# Mutating a minibinder against ribosomal protein uL10

The target was large ribosomal subunit protein uL10 from Alphaproteobacteria.

Target sequence: MALTREQKGDQVAWISTVLNDNEVLVVIENKGLSVAQVSDLRSKLREVGAGMKVVKNRLAKIALAKVDGGNDVAPLFVGPTFIGYSEDPVTAPKVLVEWAKKSDKVEIRGGLMAGTALNADGITNLSKMPSREEIIAQIAGSLTAPAANISGAIGAPAANLAACVKTIAEKEDA

Starting binder: GGGRRRRRRRRRRRRIIMMMMRRTRRLIRMLERMQRNSEGYSDDERQNIAMALFQARRILRILQEM

Folding the sequences together gives this model.
């Protein structure tokens, strides 16, 4: 359906607001979701304070051109897509990754996290990281128990990070 | 009494938080160095550094609020 010039401007402005107000944006391919499936996914996202929206790909790219890392994400907006977003960077990824495990009607393509473009594996890794509430609980638990493990609060990226640290050390020794 | 024990627990808690903040700041500095020296890294490795750095900064902010 064609949008008027004013409606296009409103959608670009709305997408820009989402990009500014949220820490993560996930790009998802719609591979044939039913109305019931869309309602279910939207409800699950809403339960945790996240959201989703179908956007015109061209208008999303216009909004993305104005933010850090947006041009690296813009190529993901091809064909039938929608976005998921949340203020907490792991909240929307957790719901979307889990939902996508149960359905072949969506495919996570990647996303944008605070100016950094992530591929599909990056979104999966982000979904494994603890939420803000979980981090606060881990810190509170450490205050009542010996020895804190900051590495554990980083989550899944810590294993990949160990490889990166080793690579740097080997280069500097050479 | 209870007041002395409560003050001792508060001091220990503050020491632990400050220790966590120092460790987190050290990690952030290492990750920033890795990011600056990332020309030889794959796109996946640069992504992992960026994700770790983002999370470490987030943890530091939470610790600072406590």
């Amino acid at each position: 359906m064609a949008l008027t010039r004013e409606q296009k401007g409103d959608q670009v402005a709305w997408i820009s607001t989402v990009l500014n107000d949220n820490e993560v944006l996930v790009v998802i391919e719609n591979k044939g979701l039913s109305v019931a499936q869309v309602s279910d996914l939207r409800s699950k996202l809403r339960e945790v304070g996240a959201g989703m929206k179908v956007v015109k790909n061209r208008l999303a790219k216009i909004a993305l051109a104005k933010v850090d890392g947006g041009n690296d994400v813009a190529p993901l907006f091809v064909g039938p897509t929608f976005i998921g977003y949340s203020e907490d960077p792991v909240t929307a990824p957790k719901v979307l990754v889990e939902w996508a495990k149960k359905s072949d009607k969506v495919e996570i393509r990647g996303g944008l996290m605070a100016g950094t473009a992530l591929n599909a594996d990056g979104i999966t890794n982000l979904s494994k990281m603890p939420s803000r509430e979980e981090i606060i609980a881990q810190i509170a638990g450490s205050l009542t128990a010996p020895a804190a493990n900051i590495s554990g609060a980083i989550g899944a990226p810590a294993a990949n990070l160990a490889a990166c640290v080793k690579t740097i050390a080997e280069k500097e020794d050479a | 009494g209870g007041g002395r024990r409560r003050r001792r627990r508060r001091r220990r808690r503050r020491r632990i938080i400050m220790m966590m903040m120092r460790r987190t700041r050290r990690l952030i500095r290492m990750l920033e160095r890795m990011q600056r020296n990332s020309e030889g890294y794959s796109d996946d490795e640069r992504q992992n550094i960026a994700m770790a750095l983002f999370q470490a900064r987030r943890i530091l902010r939470i610790l600072q609020e406590m």

All structures and binding outcomes here were computed, and none was checked by experiment.

## The second helix and the loop before it

The first design carried Glu65Asp, near the end of the binder's second helix, where the glutamate formed a salt bridge with target Arg132. It ranked lower than the starting binder, which remained the baseline. The shorter aspartate only grazed Arg132, but contacts also shifted at binder residues 51, 54 and 59, so the salt bridge need not have been the cause.

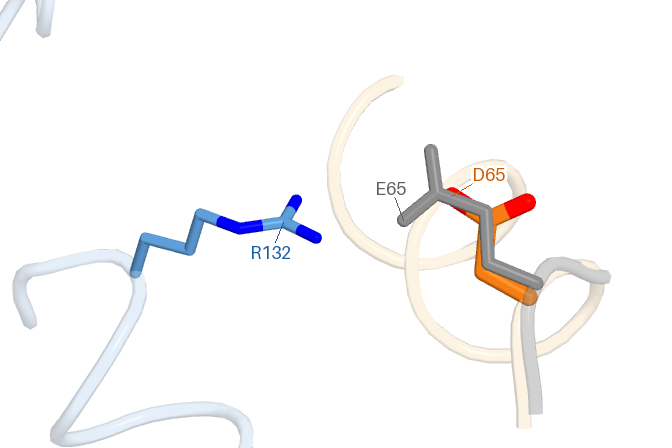
Glu65Asp beside target Arg132, with the old side chain in gray, the new one in orange and the target in blue. Throughout, dashed lines are the polar contacts of just the one model drawn; only those that persist from model to model count as bonds in the text.

Gln55Ile replaced a second-helix glutamine that lay against target Met129 and Ile154 and hydrogen-bonded to the backbone of Ala153. The calculation disfavored it and found no reliable binding arrangement. Isoleucine cannot make that side-chain hydrogen bond, which may explain the result.

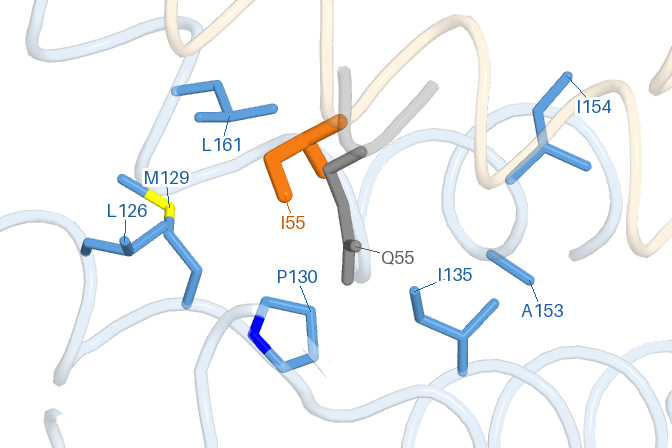
Gln55Ile among target residues including Met129, Pro130, Ala153 and Ile154.

Arg12Ala and Arg58Met came together. Binder Arg12, in the first helix, had no lasting target contact, while Arg58, in the second, formed a salt bridge with target Asp88, rested on Pro89 and hydrogen-bonded to the Pro130 backbone. Predicted binding was reduced. The model could not place this binder with confidence, leaving no contacts to show which mutation was responsible.

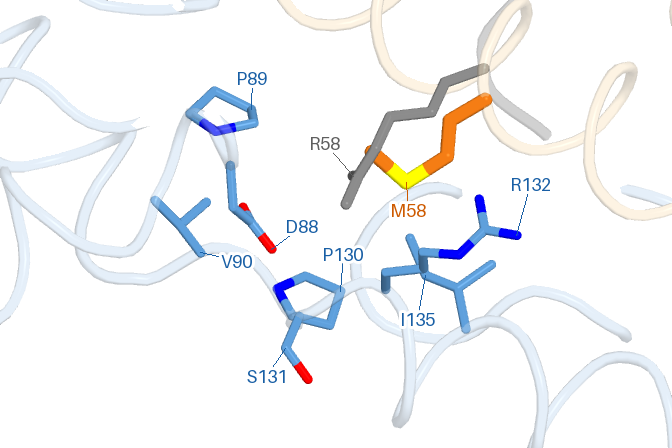
Arg58Met near target Asp88, Pro89 and Pro130.

The next design paired Tyr41Trp, at a loop residue resting on target Ile168, with Glu65Ser, at the salt bridge to target Arg132. By the model, it was less likely to bind. Tryptophan kept the Ile168 contact without finding a new partner, and serine hardly reached Arg132. Either change could have carried the cost.

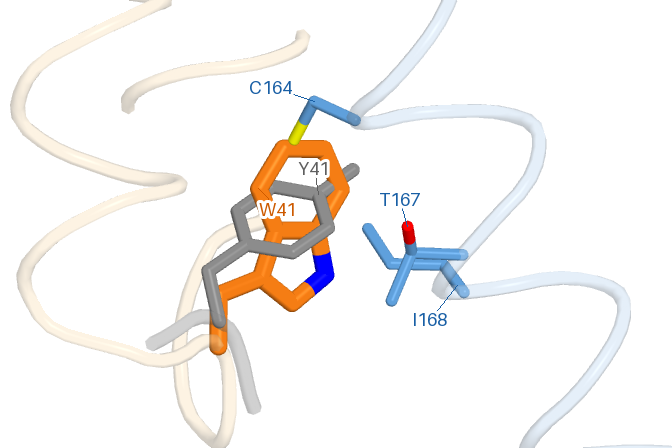
Tyr41Trp beside target Cys164, Thr167 and Ile168.

## The surface around target Pro89 and Met113

Phe54Met changed a second-helix ring that contacted target Glu23, Pro89, Met113 and Ala114. The predicted effect was positive, and this design became the baseline. Methionine kept Pro89 and Met113, gave up Glu23 and Ala114, and reached Met129. A flexible hydrophobic chain probably fitted this patch better than a rigid ring, enough to outweigh a lost hydrogen bond between binder Gln47 and target Asn119.

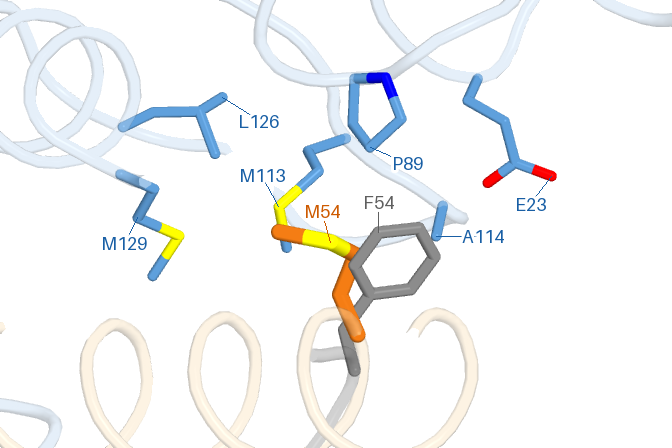
Phe54Met with target Glu23, Pro89, Met113, Ala114 and Met129.

Arg58Met was then combined with Leu27Ile. Binder Leu27, in the first helix, touched target Val165, and Arg58 held its polar links to target Asp88 and Pro130 while lying on Pro89 and Val90. The calculation favored the pair, and both mutations entered the baseline.

Binder Ile27 only brushed target Leu161, whereas Met58 settled against Pro89, Arg132 and Ile135. Binder Met20, Gln55 and Ile59 also gained contacts, though Met51 left target Leu118. Hydrophobic packing and the removal of a positive charge near target Arg132 may have helped. Still, Arg58Met had fared differently with another partner and with Phe54 present, so it cannot take the credit alone.

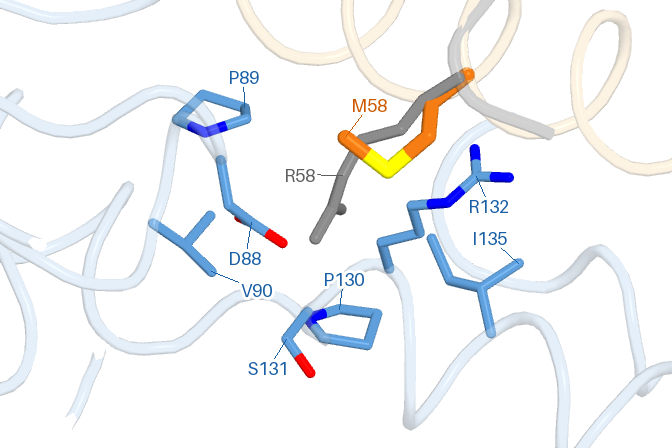
Arg58Met among target Asp88, Pro89, Arg132 and Ile135.

Met51Asp and Leu63Ile both altered the second helix. Binder Met51 nestled among target Met113, Asn125, Leu126 and Met129, and Leu63 lay on Ile139. The design ranked far lower, and no dependable pose emerged. Burying a carboxylate among mostly nonpolar side chains is costly, making Asp51 the likelier cause, although the branched Ile63 could have contributed.

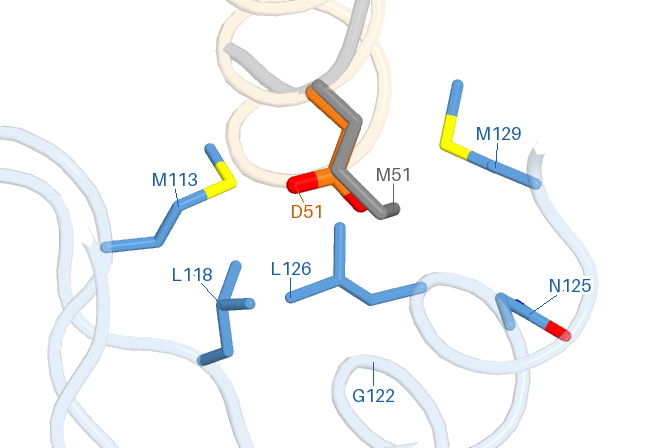
Met51Asp, overlaid on the baseline pose, with target Met113, Asn125, Leu126 and Met129.

Met51Ala changed the same methionine, this time alongside Gln47Arg. Binder Gln47, early in the second helix, lay on target Leu118 and hydrogen-bonded to the Asn119 backbone. The predicted effect was strongly negative, again without a trustworthy pose. Alanine would leave the space beside target Met113 and Leu126 largely empty, and arginine may have disturbed the neighboring hydrogen bond.

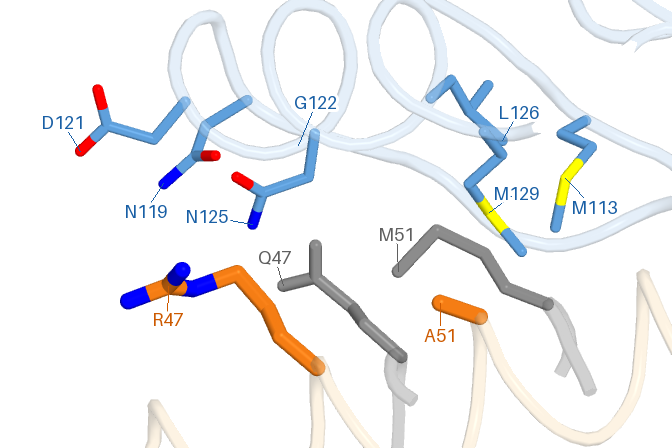
Met51Ala and Gln47Arg near target Met113, Asn119, Leu126 and Met129.

## Contacts along both helices

Glu45His and Ala56Leu affected second-helix residues with only glancing contacts, Glu45 with target Thr167 and Lys171, and Ala56 with target Pro157. This design was disfavored by the calculation. Yet histidine hydrogen-bonded to Thr167, leucine packed against Pro157, and binder Leu31 gained target Leu161. These added contacts do not explain the outcome.

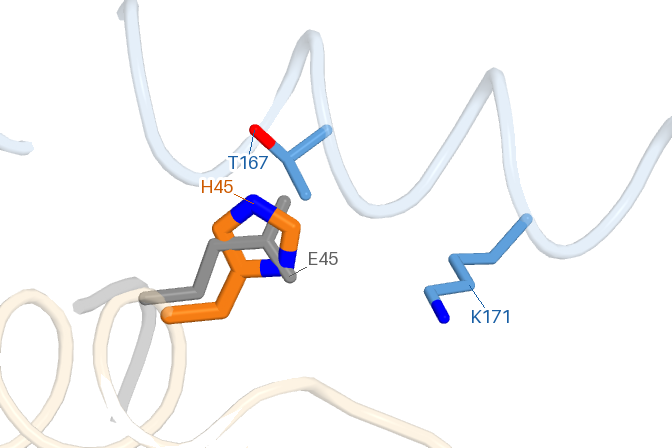
Glu45His beside target Thr167 and Lys171.

Gln47Asn shortened the side chain that met target Leu118 and the Asn119 backbone, while Glu65Lys reversed the charge paired with target Arg132. Predicted binding was reduced. Asparagine kept Leu118 and hydrogen-bonded to Asn119, though no longer to its backbone, and lysine brought a positive charge close to Arg132. Repulsion or the altered hydrogen bond could account for the drop, which new contacts from binder Met19, Met20 and Tyr41 did not offset.

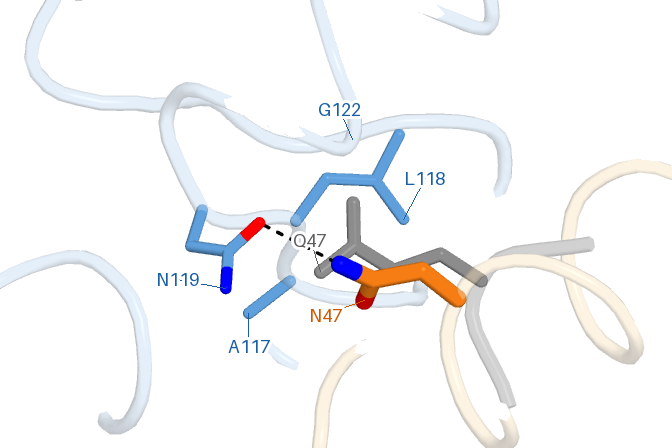
Gln47Asn near target Leu118 and Asn119.

In the first helix, Met20Phe replaced a residue spanning target Ile139, Ile150 and Ile154, and Arg23Asn replaced one that skimmed target Ser151. The model judged this design less likely to bind. Phenylalanine retained only Ile150, and asparagine had no stable partner. The stiff ring may have followed these isoleucines less well than methionine did.

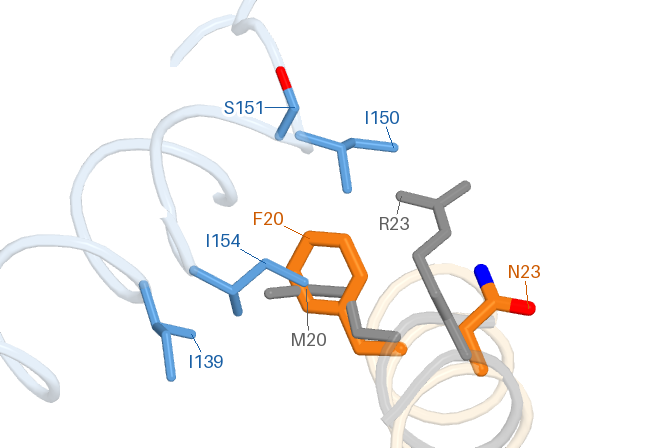
Met20Phe and Arg23Asn with target Ile139, Ile150, Ser151 and Ile154.

Asp43Glu and Met51Ile followed in the second helix. Binder Asp43 had no regular contact, and Met51 still sat among target Met113, Asn125, Leu126 and Met129. Predicted binding improved, and both mutations were carried into the baseline.

Isoleucine kept all those neighbors and added target Leu118, while Glu43 just reached target Asn119. Binder Asn48 gained a hydrogen bond to target Asn125, although binder Asp44 came near the like-charged target Asp121 and Met20 lost target Ile139. A better hydrophobic fit at position 51 would agree with the aspartate and alanine results, but Met51Ile was never tested alone.

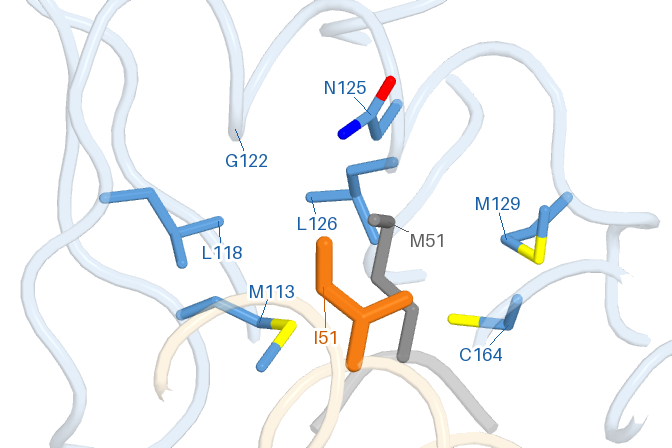
Met51Ile among target Met113, Leu118, Asn125, Leu126 and Met129.

## The interface margins and neighboring positions

Arg8Ser changed an early first-helix residue with no steady hold on the target. Predicted binding was essentially unchanged, and the baseline stayed. Serine made no contact either, as expected away from the interface. Elsewhere, binder Met19 picked up target Ile150 and Met34 picked up target Glu172, without evident benefit.

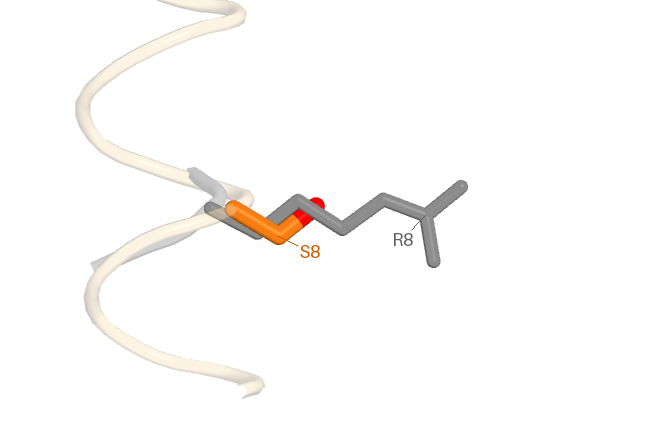
Arg8Ser, with no target residue close enough to draw.

Ser38Ala removed a hydroxyl from the binder's connecting loop, at another residue without a persistent contact. It ranked about level with the baseline and was not retained. Alanine also stayed clear of the target, suggesting that the hydroxyl mattered little.

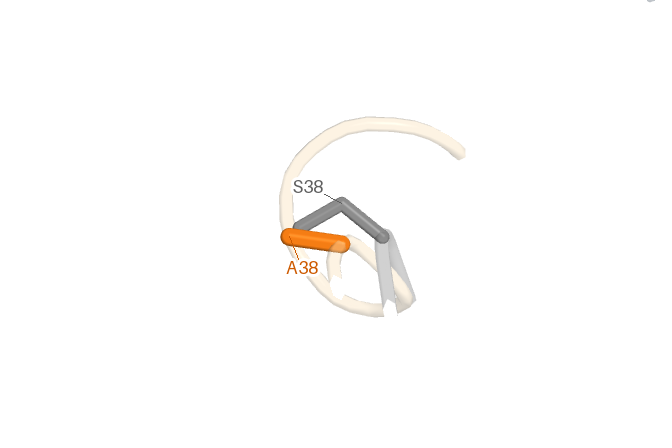
Ser38Ala, with no target residue within drawing range.

Gln47Tyr was paired with Ile62Val. The glutamine contacted target Leu118 and the Asn119 backbone, and binder Ile62, late in the second helix, lay against target Arg132, Ile135 and Ile136. The predicted effect was negative. Tyrosine packed on Leu118 and Asn119 without the hydrogen bond, while the smaller valine exchanged Ile135 for Ile139. Either the missing bond or looser packing might have been responsible.

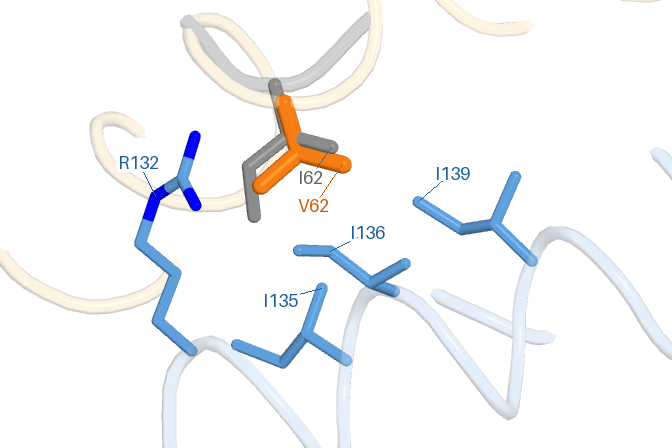
Ile62Val beside target Arg132, Ile135, Ile136 and Ile139.

Arg8Ser returned with Glu45Asp, at positions that both lacked steady contacts in this baseline. The calculation showed no real preference, so neither was kept. Ser8 remained free, while Asp45 touched target Ile168 and formed a salt bridge with Lys171. A charge pair at the margin may gain little because water competes for both partners.

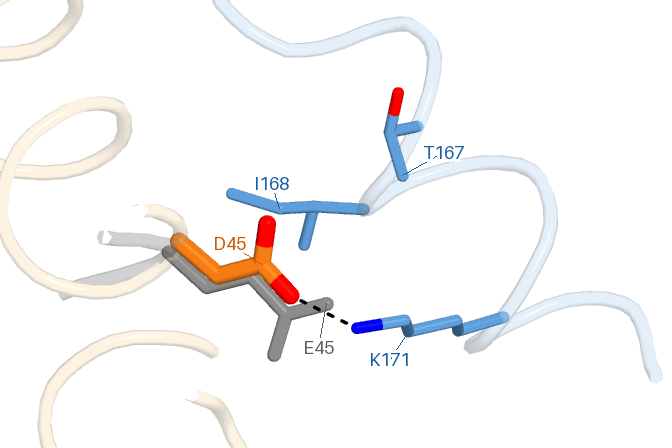
Glu45Asp with target Thr167, Ile168 and Lys171.

Gln47Arg and Ala52Arg put arginines in place of the glutamine bonded to the target's Asn119 backbone and a second-helix alanine that grazed target Leu161. The design ranked lower. The binder shifted, with Arg47 lying on target Leu118 and Asn119 and Arg52 against Met129, Leu161 and Cys164. The backbone hydrogen bond disappeared, as did the contacts of binder Asn48 with target Asn125 and binder Ile51 with target Leu126. A bulky, charged residue at 52 plausibly pushed the helix out of its seat.

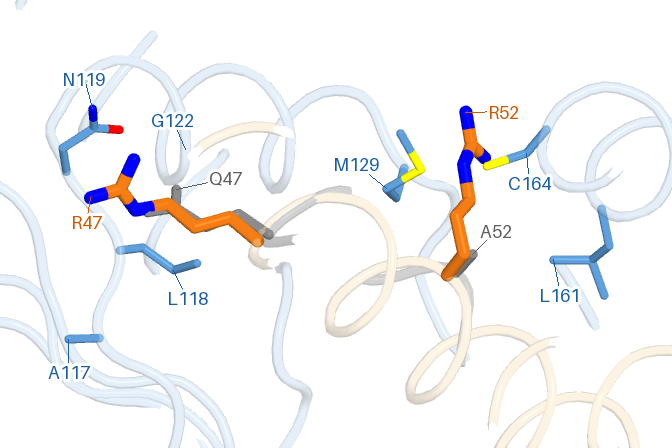
Gln47Arg and Ala52Arg near target Leu118, Asn119, Met129, Leu161 and Cys164.

Arg12Glu reversed a first-helix charge that had no steady partner, and Glu65Val replaced the glutamate bridging to target Arg132. The predicted effect was roughly neutral, and the baseline stood. Neither new residue engaged the target, which suggested that this binder could do without the salt bridge.

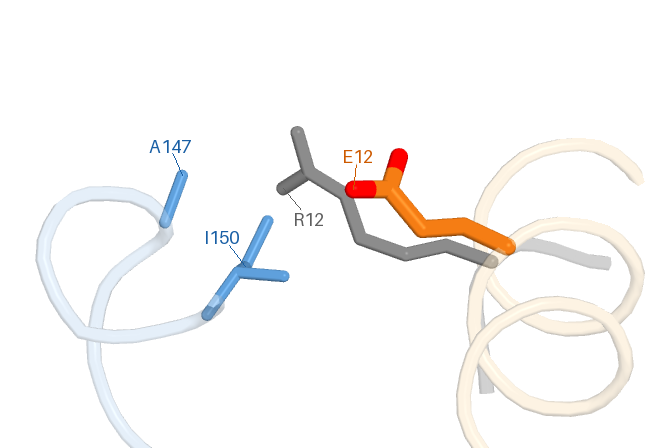
Arg12Glu near target Ala147 and Ile150.

Ile27Thr altered a first-helix residue now resting on target Leu161, and Glu65Gly removed the side chain paired with target Arg132. By the model, binding was about as likely as before, and the pair was not adopted. Threonine, branched like isoleucine, preserved the Leu161 contact. Glycine made none, again implying that the salt bridge was dispensable here.

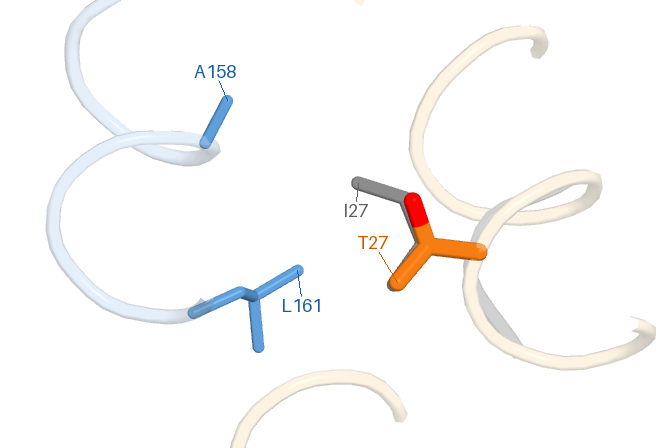
Ile27Thr beside target Ala158 and Leu161.

## The complete interface

The best design overall carried Leu27Ile, Asp43Glu, Met51Ile, Phe54Met and Arg58Met. It ranked far higher than the starting binder, with a confidently predicted interface.

Final binder: GGGRRRRRRRRRRRRIIMMMMRRTRRIIRMLERMQRNSEGYSEDERQNIAIALMQARMILRILQEM

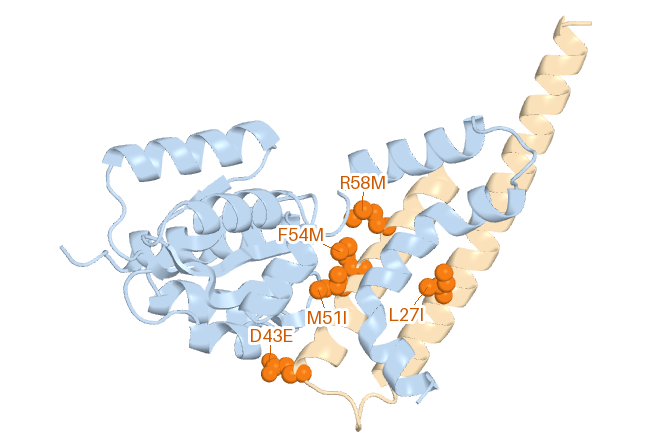
The final complex, with the target in pale blue, the binder in pale orange and the mutated side chains as orange spheres.

The predictions favor a mostly hydrophobic face on the binder's second helix. Position 51 suits a substantial nonpolar residue such as isoleucine against target Met113, Leu118, Leu126 and Met129. Position 54 prefers methionine to phenylalanine beside target Pro89, and methionine at 58 works in that setting. Binder Ile59, Ile62, Leu63 and Met66 extend the face along target Ile135, Ile136 and Ile139. Further packing comes from binder Arg13, Ile16 and Ile17 on target Leu143, Ile27 on Leu161, and Met34 and Tyr41 on Ile168.

The calculations also favor glutamine at binder positions 47 and 55, which in the final model hydrogen-bonded to the target backbone at Asn119 and Pro130. Every design replacing either ranked lower, though those at 47 always carried another mutation. Positions 8 and 38, and Arg12 in the final background, tolerated the changes tried, and the salt bridge from Glu65 appeared optional there.

With the caution that these came from paired mutations, the predictions argue against a charged or tiny residue at 51, arginine at 52, phenylalanine at 20 and a positive charge facing target Arg132. They favor a close fit in the hydrophobic center over extra contacts around the rim.